Client: The target is a methionyl/leucyl tRNA synthetase domain-containing protein from a Bacteroidota bacterium.

Target sequence: MHNFVTLNLKCPVCGESLMDHDKLVDNEHSVRLIIKTPTNKGIIRLSSVYGSYNYISDINIPKDEIAEFYCPHCKSQITSKKECDSCGAPMVPFNIEMGGQVNICSRKGCKNHLMEFSDDNVALKKLYEDYGLNGKNT

Starting nanobody, numbered sequentially: QVQLQESGGGLVQAGGSLRLSCAASGTIVSIYPMGWYRQAPGKEREFVATIMTTGYTYYADSVKGRFTISRDNAKNTVYLQMNSLKPEDTAVYYCAVDPVDPDEDNYWGQGTQVTVSS

Computed backbone of the complex, before any changes:
């Protein structure tokens, strides 16, 4: 028995869904984004499972490099002025369909390079705790 | 239709400076990543610098600390300030717009020649 939360994410710029129903990561619909390095670009599909680091990428992302993410619909860069508490890289925000926001650190290999709720996601964090989504309570 | 016109190239002695300009039309320079590439005779076109919509910049290792990319939204223009020029910097310099869609190629300007004499 596994316990997990999947997140349905939307572009914070245009509001379109980022979910890819045809390509799975962690056996769930993935989060599809354009990823760009200074000299290359492609598609990355992140796990929609909260706390997962798993992804599939068309391109290699060098360790410690800041990855740049764009919405596949509106082509706007998804970024913010907030900096990662650990490494100082820009945080990448996604809107949650049911409300609230999650972020990932944009630096490859950072410990915060996984989805984290923003400071105002108390209700969603409580839902996670109530359903035992980290497996500790079930 | 996106059009890019480079200017500011020329002949300069090693250690000198040049500032390249890329005037854009058919797009706004702050909407998509823009960059500079260069191609020396007999070599493939190589990345030099990029500026993102948020203003974050990236540079090839060979030019870090010497070149600076910037943009002026009011003039719809992107610049490349090139300092401490070396003969190895001799190339045709191209401005580019990246539409970011992986299935679309960059839009390119016609290029401007930079020649660095020793």

Consultant: Every structure and effect on binding described here comes from computation, not experiment.

Client: Binder Y58 in CDR2 touches target P38 and hydrogen-bonds to E68, while binder D98 in CDR3 forms salt bridges with target K36 and K41. What's the predicted effect of Y58->K with D98->M on binding?

Consultant: Positive, so this mutant becomes the working design. K58 keeps target P38 and forms a salt bridge with E65. M98 lies along target K36, T39, N40 and K41, with a backbone hydrogen bond to K36. Binder T50 also gains a bond to target P38's backbone. Broader packing and the new charge pair may both help.

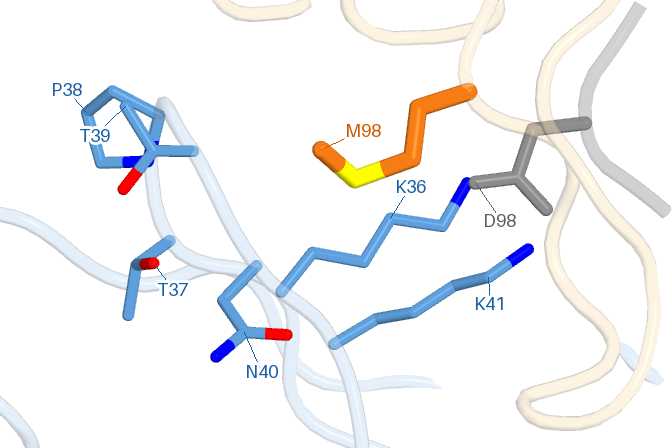
Binder D98->M beside target K36 through K41, with the old side chain gray, the new one orange and target residues blue. Here and below, any dashes link polar atoms that lie close in one sampled model; the discussion ignores those that don't recur across predictions.

Client: Binder Y56 in CDR2 rests against target P38 and I66. Is the Y56->M mutant expected to bind less or more avidly than the working design?

Consultant: Much less avidly, so Y56 stays. Methionine keeps only target I66, and binder K58 stops packing against target E65. A flexible chain probably fills this space less well than a flat ring.

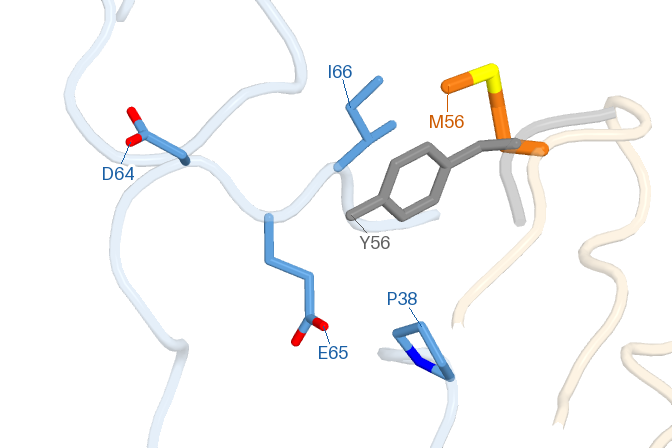
Binder Y56->M near target P38, E65 and I66.

Client: In CDR3, binder V100 touches target I34, K36, Y70 and K75, and binder P102 meets target I34, G42 and I43. Is V100->Q with P102->I harmful or helpful to the modelled complex?

Consultant: Harmful, and neither is kept. Q100 hydrogen-bonds to target K36 and the K75 backbone, but both positions lose target I34. The polar bonds may not repay that lost hydrophobic contact.

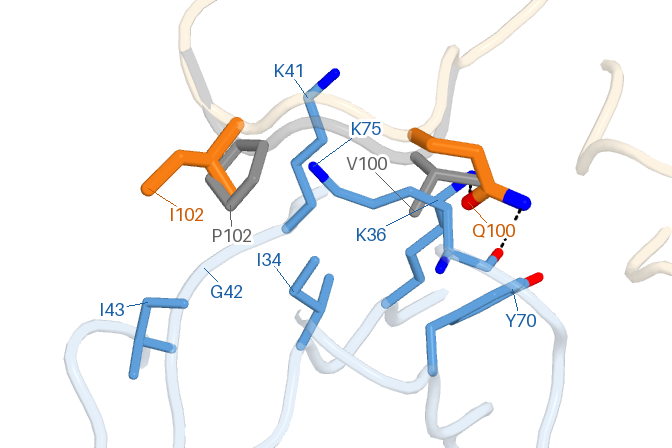
Binder V100->Q and P102->I among target I34, K36, I43, Y70 and K75.

Client: Binder P33 in CDR1 touches target K36. After P33->I, is the nanobody predicted to bind more or less avidly?

Consultant: More avidly, it seems, and I33 joins the working design. It retains target K36 and also reaches E68. The branched side chain plausibly covers the carbon stems of these charged residues better.

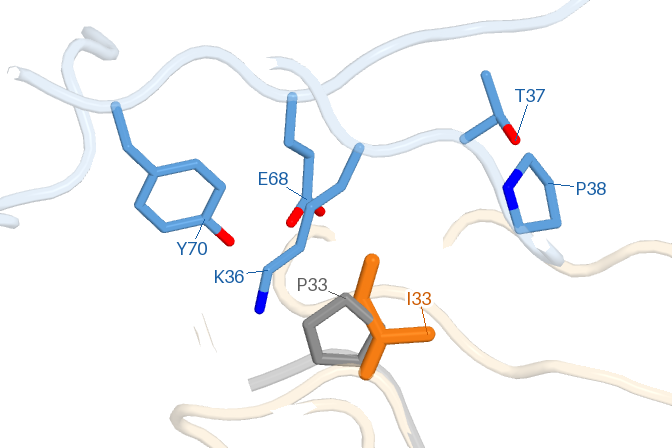
Binder P33->I beside target K36, P38 and E68.

Client: Binder T54 in CDR2 touches target P90 and bonds through its backbone to E68. Binder V100 sits against target I34, K36, Y70 and K75. What's the computed effect of T54->S with V100->G?

Consultant: Strongly negative, so both are dropped. No reliable bound arrangement emerges. Glycine would remove valine's packing and loosen the loop, though this mutant alone cannot separate the changes.

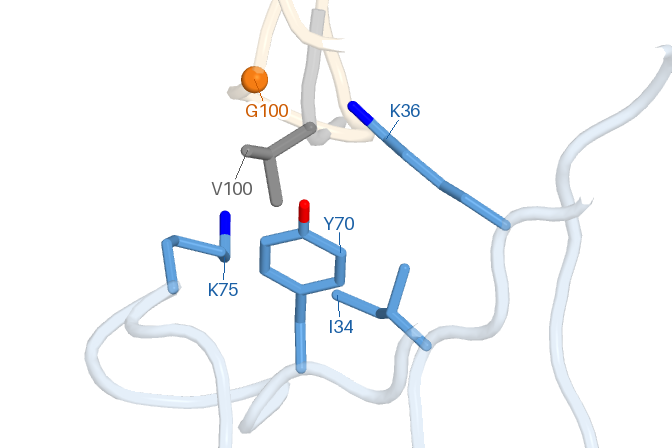
Binder V100->G with target I34, K36, Y70 and K75.

Client: Binder T53 in CDR2 hydrogen-bonds to target E68 and Q77, and the backbone of binder P99 in CDR3 bonds to target K36 and K41. Should we expect T53->P with P99->E to bind less or more avidly?

Consultant: Far less avidly, and the working design stands. The binder's placement is too uncertain to read contacts. Proline at 53 removes a hydroxyl and a backbone donor, while losing proline at 99 may relax CDR3. Either could be responsible.

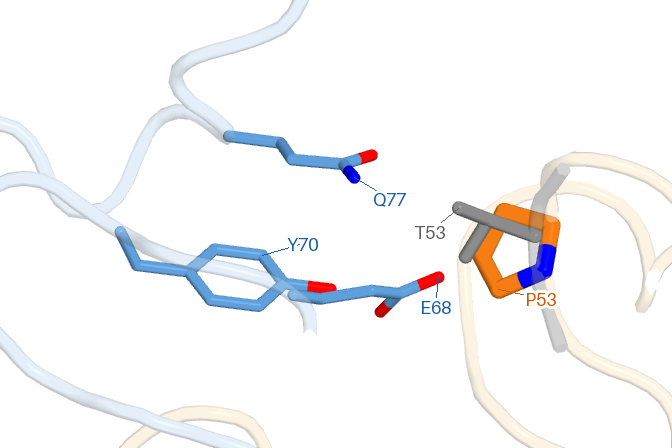
Binder T53->P near target E68, Y70 and Q77.

Client: Is binder T53->L alone, replacing that same partner of target E68 and Q77, predicted to be harmful or helpful?

Consultant: Very harmful, so threonine remains. There is no dependable model of this complex, but leucine is bulkier and lacks a hydroxyl, which probably suits this polar spot poorly.

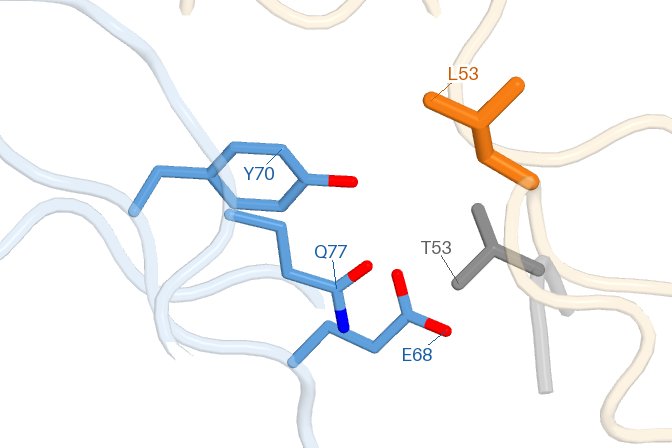
Binder T53->L near target E68, Y70 and Q77.

Client: Binder K58 pairs with target E65, and binder M98 lines target K36 and T39 through K41. After K58->F with M98->E, is modelled binding more or less avid?

Consultant: Much less avid, it seems, and neither change survives. The binder finds no convincing position. Losing the lysine's charge pair, the methionine's packing, or both could explain it.

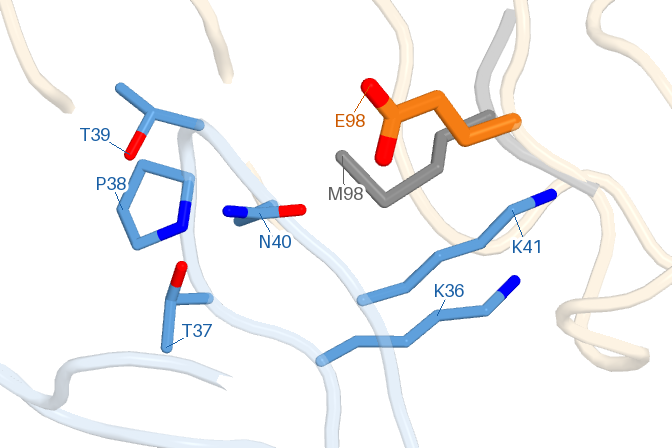
Binder M98->E alongside target K36 through K41.

Client: Binder I33 touches target K36 and E68, while binder V100 covers the patch around target I34 and Y70. What's the predicted effect of I33->G with V100->L?

Consultant: Strongly negative, so I33 and V100 stay. Without a trustworthy structure, I can only suggest that glycine leaves a gap or that leucine fits valine's space badly.

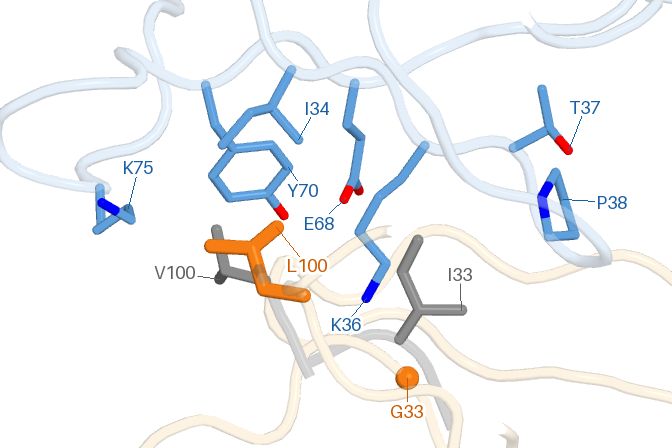
Binder I33->G and V100->L among target I34, K36, E68, Y70 and K75.

Client: Binder T53 packs against target E68 besides bonding to it and Q77. Is the T53->S mutant expected to bind less or more avidly than the working design?

Consultant: Less avidly, so it is set aside. Serine preserves the hydrogen bonds, and others appear nearby, but binder positions 53 and 33 both stop packing against target E68. Threonine's methyl group apparently matters alongside its hydroxyl.

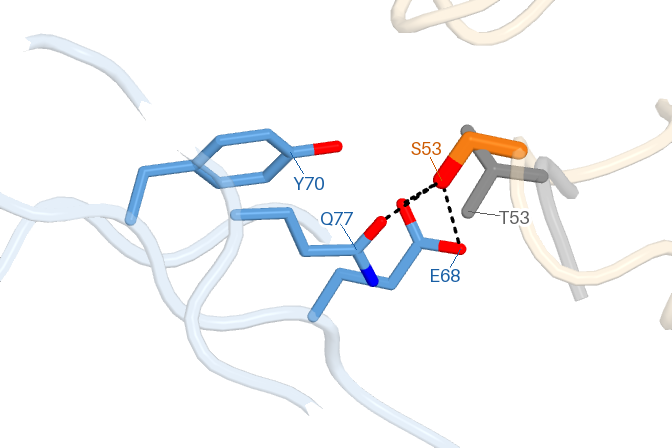
Binder T53->S beside target E68, Y70 and Q77.

Client: Binder T54 has its backbone bond to target E68 and its contact with P90. Is T54->S alone harmful or helpful to the modelled complex?

Consultant: Neither; it is roughly neutral and is not adopted here. Serine only grazes target E68 and P90, so those contacts seem dispensable. That points to V100->G as the likelier problem in the earlier pair.

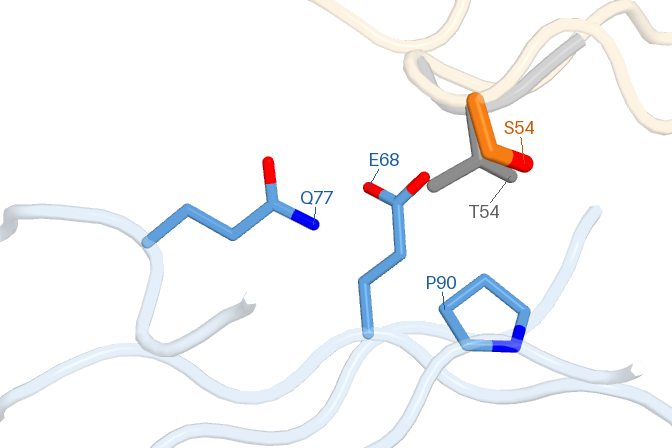
Binder T54->S with target E68, Q77 and P90.

Client: Binder I33 lies against target K36 and E68. After I33->Q, is predicted binding more or less avid?

Consultant: Far less avid, it seems, so isoleucine stays. Glutamine hydrogen-bonds to target K36 and the P38 backbone but leaves E68. Binder T50 loses its bond to target P38, and binder T53 its bond to target Q77. The amide may disrupt a better network than it creates.

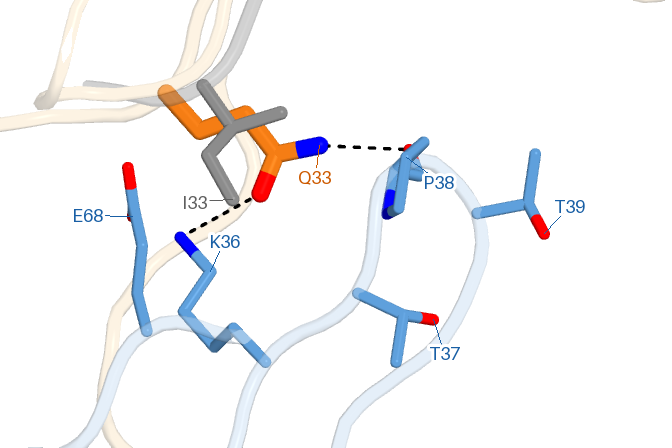
Binder I33->Q near target K36, P38 and E68.

Client: Binder Y56 contacts target P38 and I66. What's the computed effect of Y56->F?

Consultant: Neutral. The working design keeps tyrosine. Phenylalanine holds target I66 and trades P38 for P90. Together with the methionine mutant, this suggests that the ring matters more than the hydroxyl.

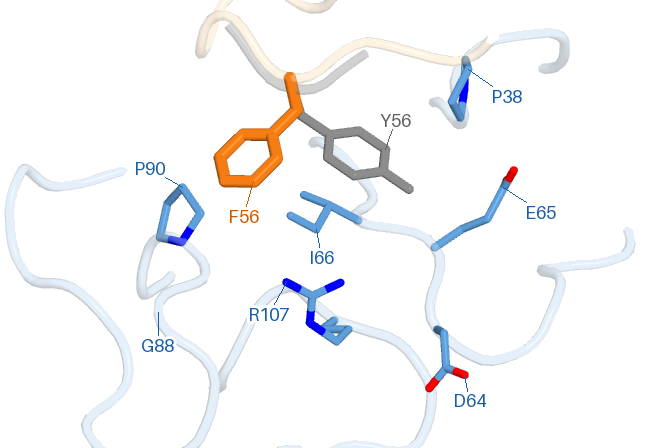
Binder Y56->F among target P38, I66 and P90.

Client: Binder M34 in CDR1 has no lasting target contact, and binder T54 meets target E68 and P90. Should we expect M34->V with T54->S to bind less or more avidly?

Consultant: More avidly, and both enter the working design. V34 makes no consistent target contact either, and S54 just brushes target E68 and P90, so contacts don't explain the gain. Since T54->S alone is neutral, M34->V seems to contribute, perhaps by influencing loop shape, alone or together with serine.

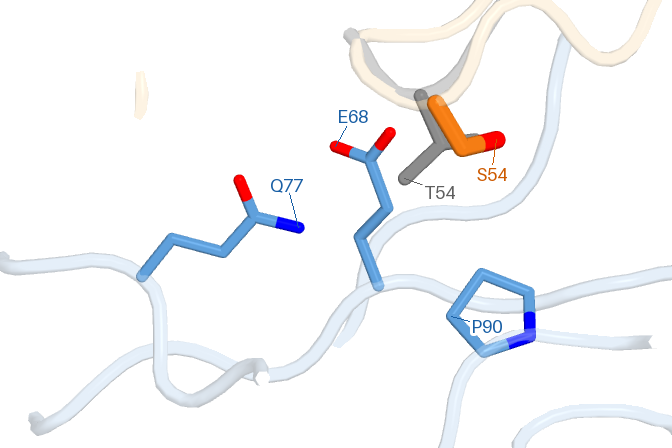
Binder T54->S beside target E68, Q77 and P90.

Client: Binder M98 spans target K36, T39, N40 and K41. Is M98->E by itself predicted to be harmful or helpful?

Consultant: Very harmful, so methionine is retained. Glutamate gains a salt bridge with target K41 but loses T39, N40 and its backbone bond to K36. Despite the nearby lysines, this site seems to reward broad packing over negative charge. This change may also account for the poor result when paired with K58->F.

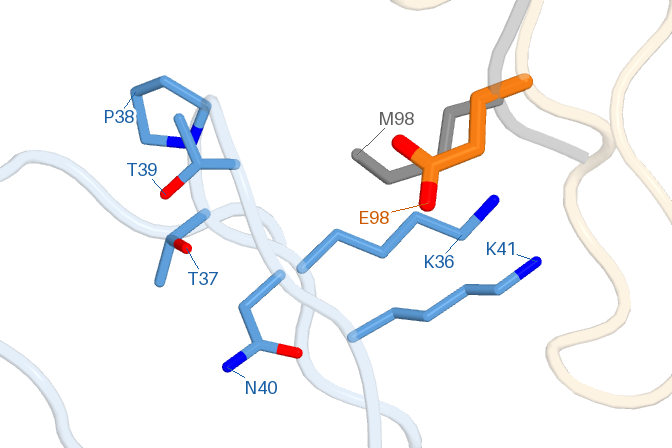
Binder M98->E with target K36, T39, N40 and K41.

Client: Binder framework residue T50 touches target P38 and bonds to its backbone, while binder E104 in CDR3 makes a backbone bond to target K41. After T50->Y with E104->W, is modelled binding more or less avid?

Consultant: Much less avid, it seems, and both are discarded. The bound geometry is unresolved. Tyrosine might crowd target P38, but the tryptophan could also be responsible.

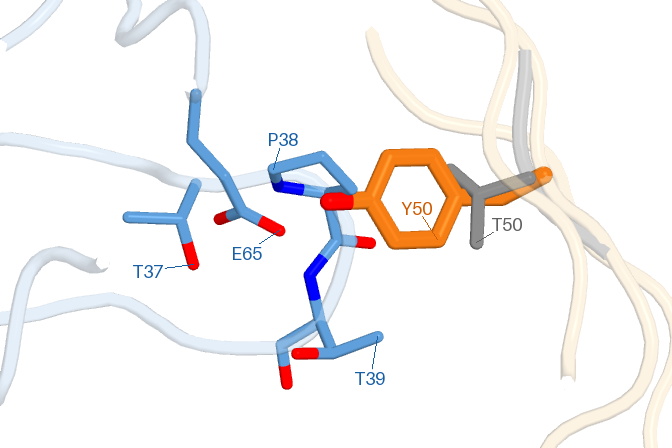
Binder T50->Y, laid onto the earlier design's pose, near target T37, P38, T39 and E65.

Client: Which design comes out best overall?

Consultant: The one carrying P33->I, M34->V, T54->S, Y58->K and D98->M. It is predicted to bind far better than the starting nanobody, with a confidently modelled interface.

Its sequence: QVQLQESGGGLVQAGGSLRLSCAASGTIVSIYIVGWYRQAPGKEREFVATIMTSGYTKYADSVKGRFTISRDNAKNTVYLQMNSLKPEDTAVYYCAVMPVDPDEDNYWGQGTQVTVSS

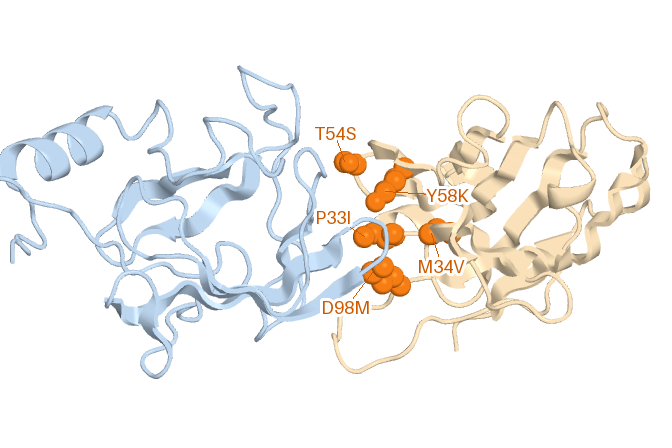
The whole final complex, with the target pale blue, the binder pale orange and side chains that differ from the start as orange spheres.

Client: What does this target want from a binder?

Consultant: The predictions favor nonpolar packing, even against charged residues. That means binder I33 against target K36 and E68, binder M98 along target K36 and T39 through K41, and compact binder V100 and P102 over target I34. CDR3 adds backbone hydrogen bonds to target K36 and K41.

In and beside the binder's CDR2, they favor threonine at 53 for target E68 and Q77, and an aromatic ring at 56 for target I66. Lysine at 58 facing target E65 and threonine at 50 beside target P38 also look suitable, although evidence for these, as for 100 and 102, comes only from paired changes. Binder position 54 tolerates serine, and valine at 34 may help indirectly.

The predictions argue against glutamine at binder 33, glutamate at 98, methionine at 56, and either leucine or serine at 53. Above all, they discourage giving up close packing just to add a hydrogen bond or salt bridge.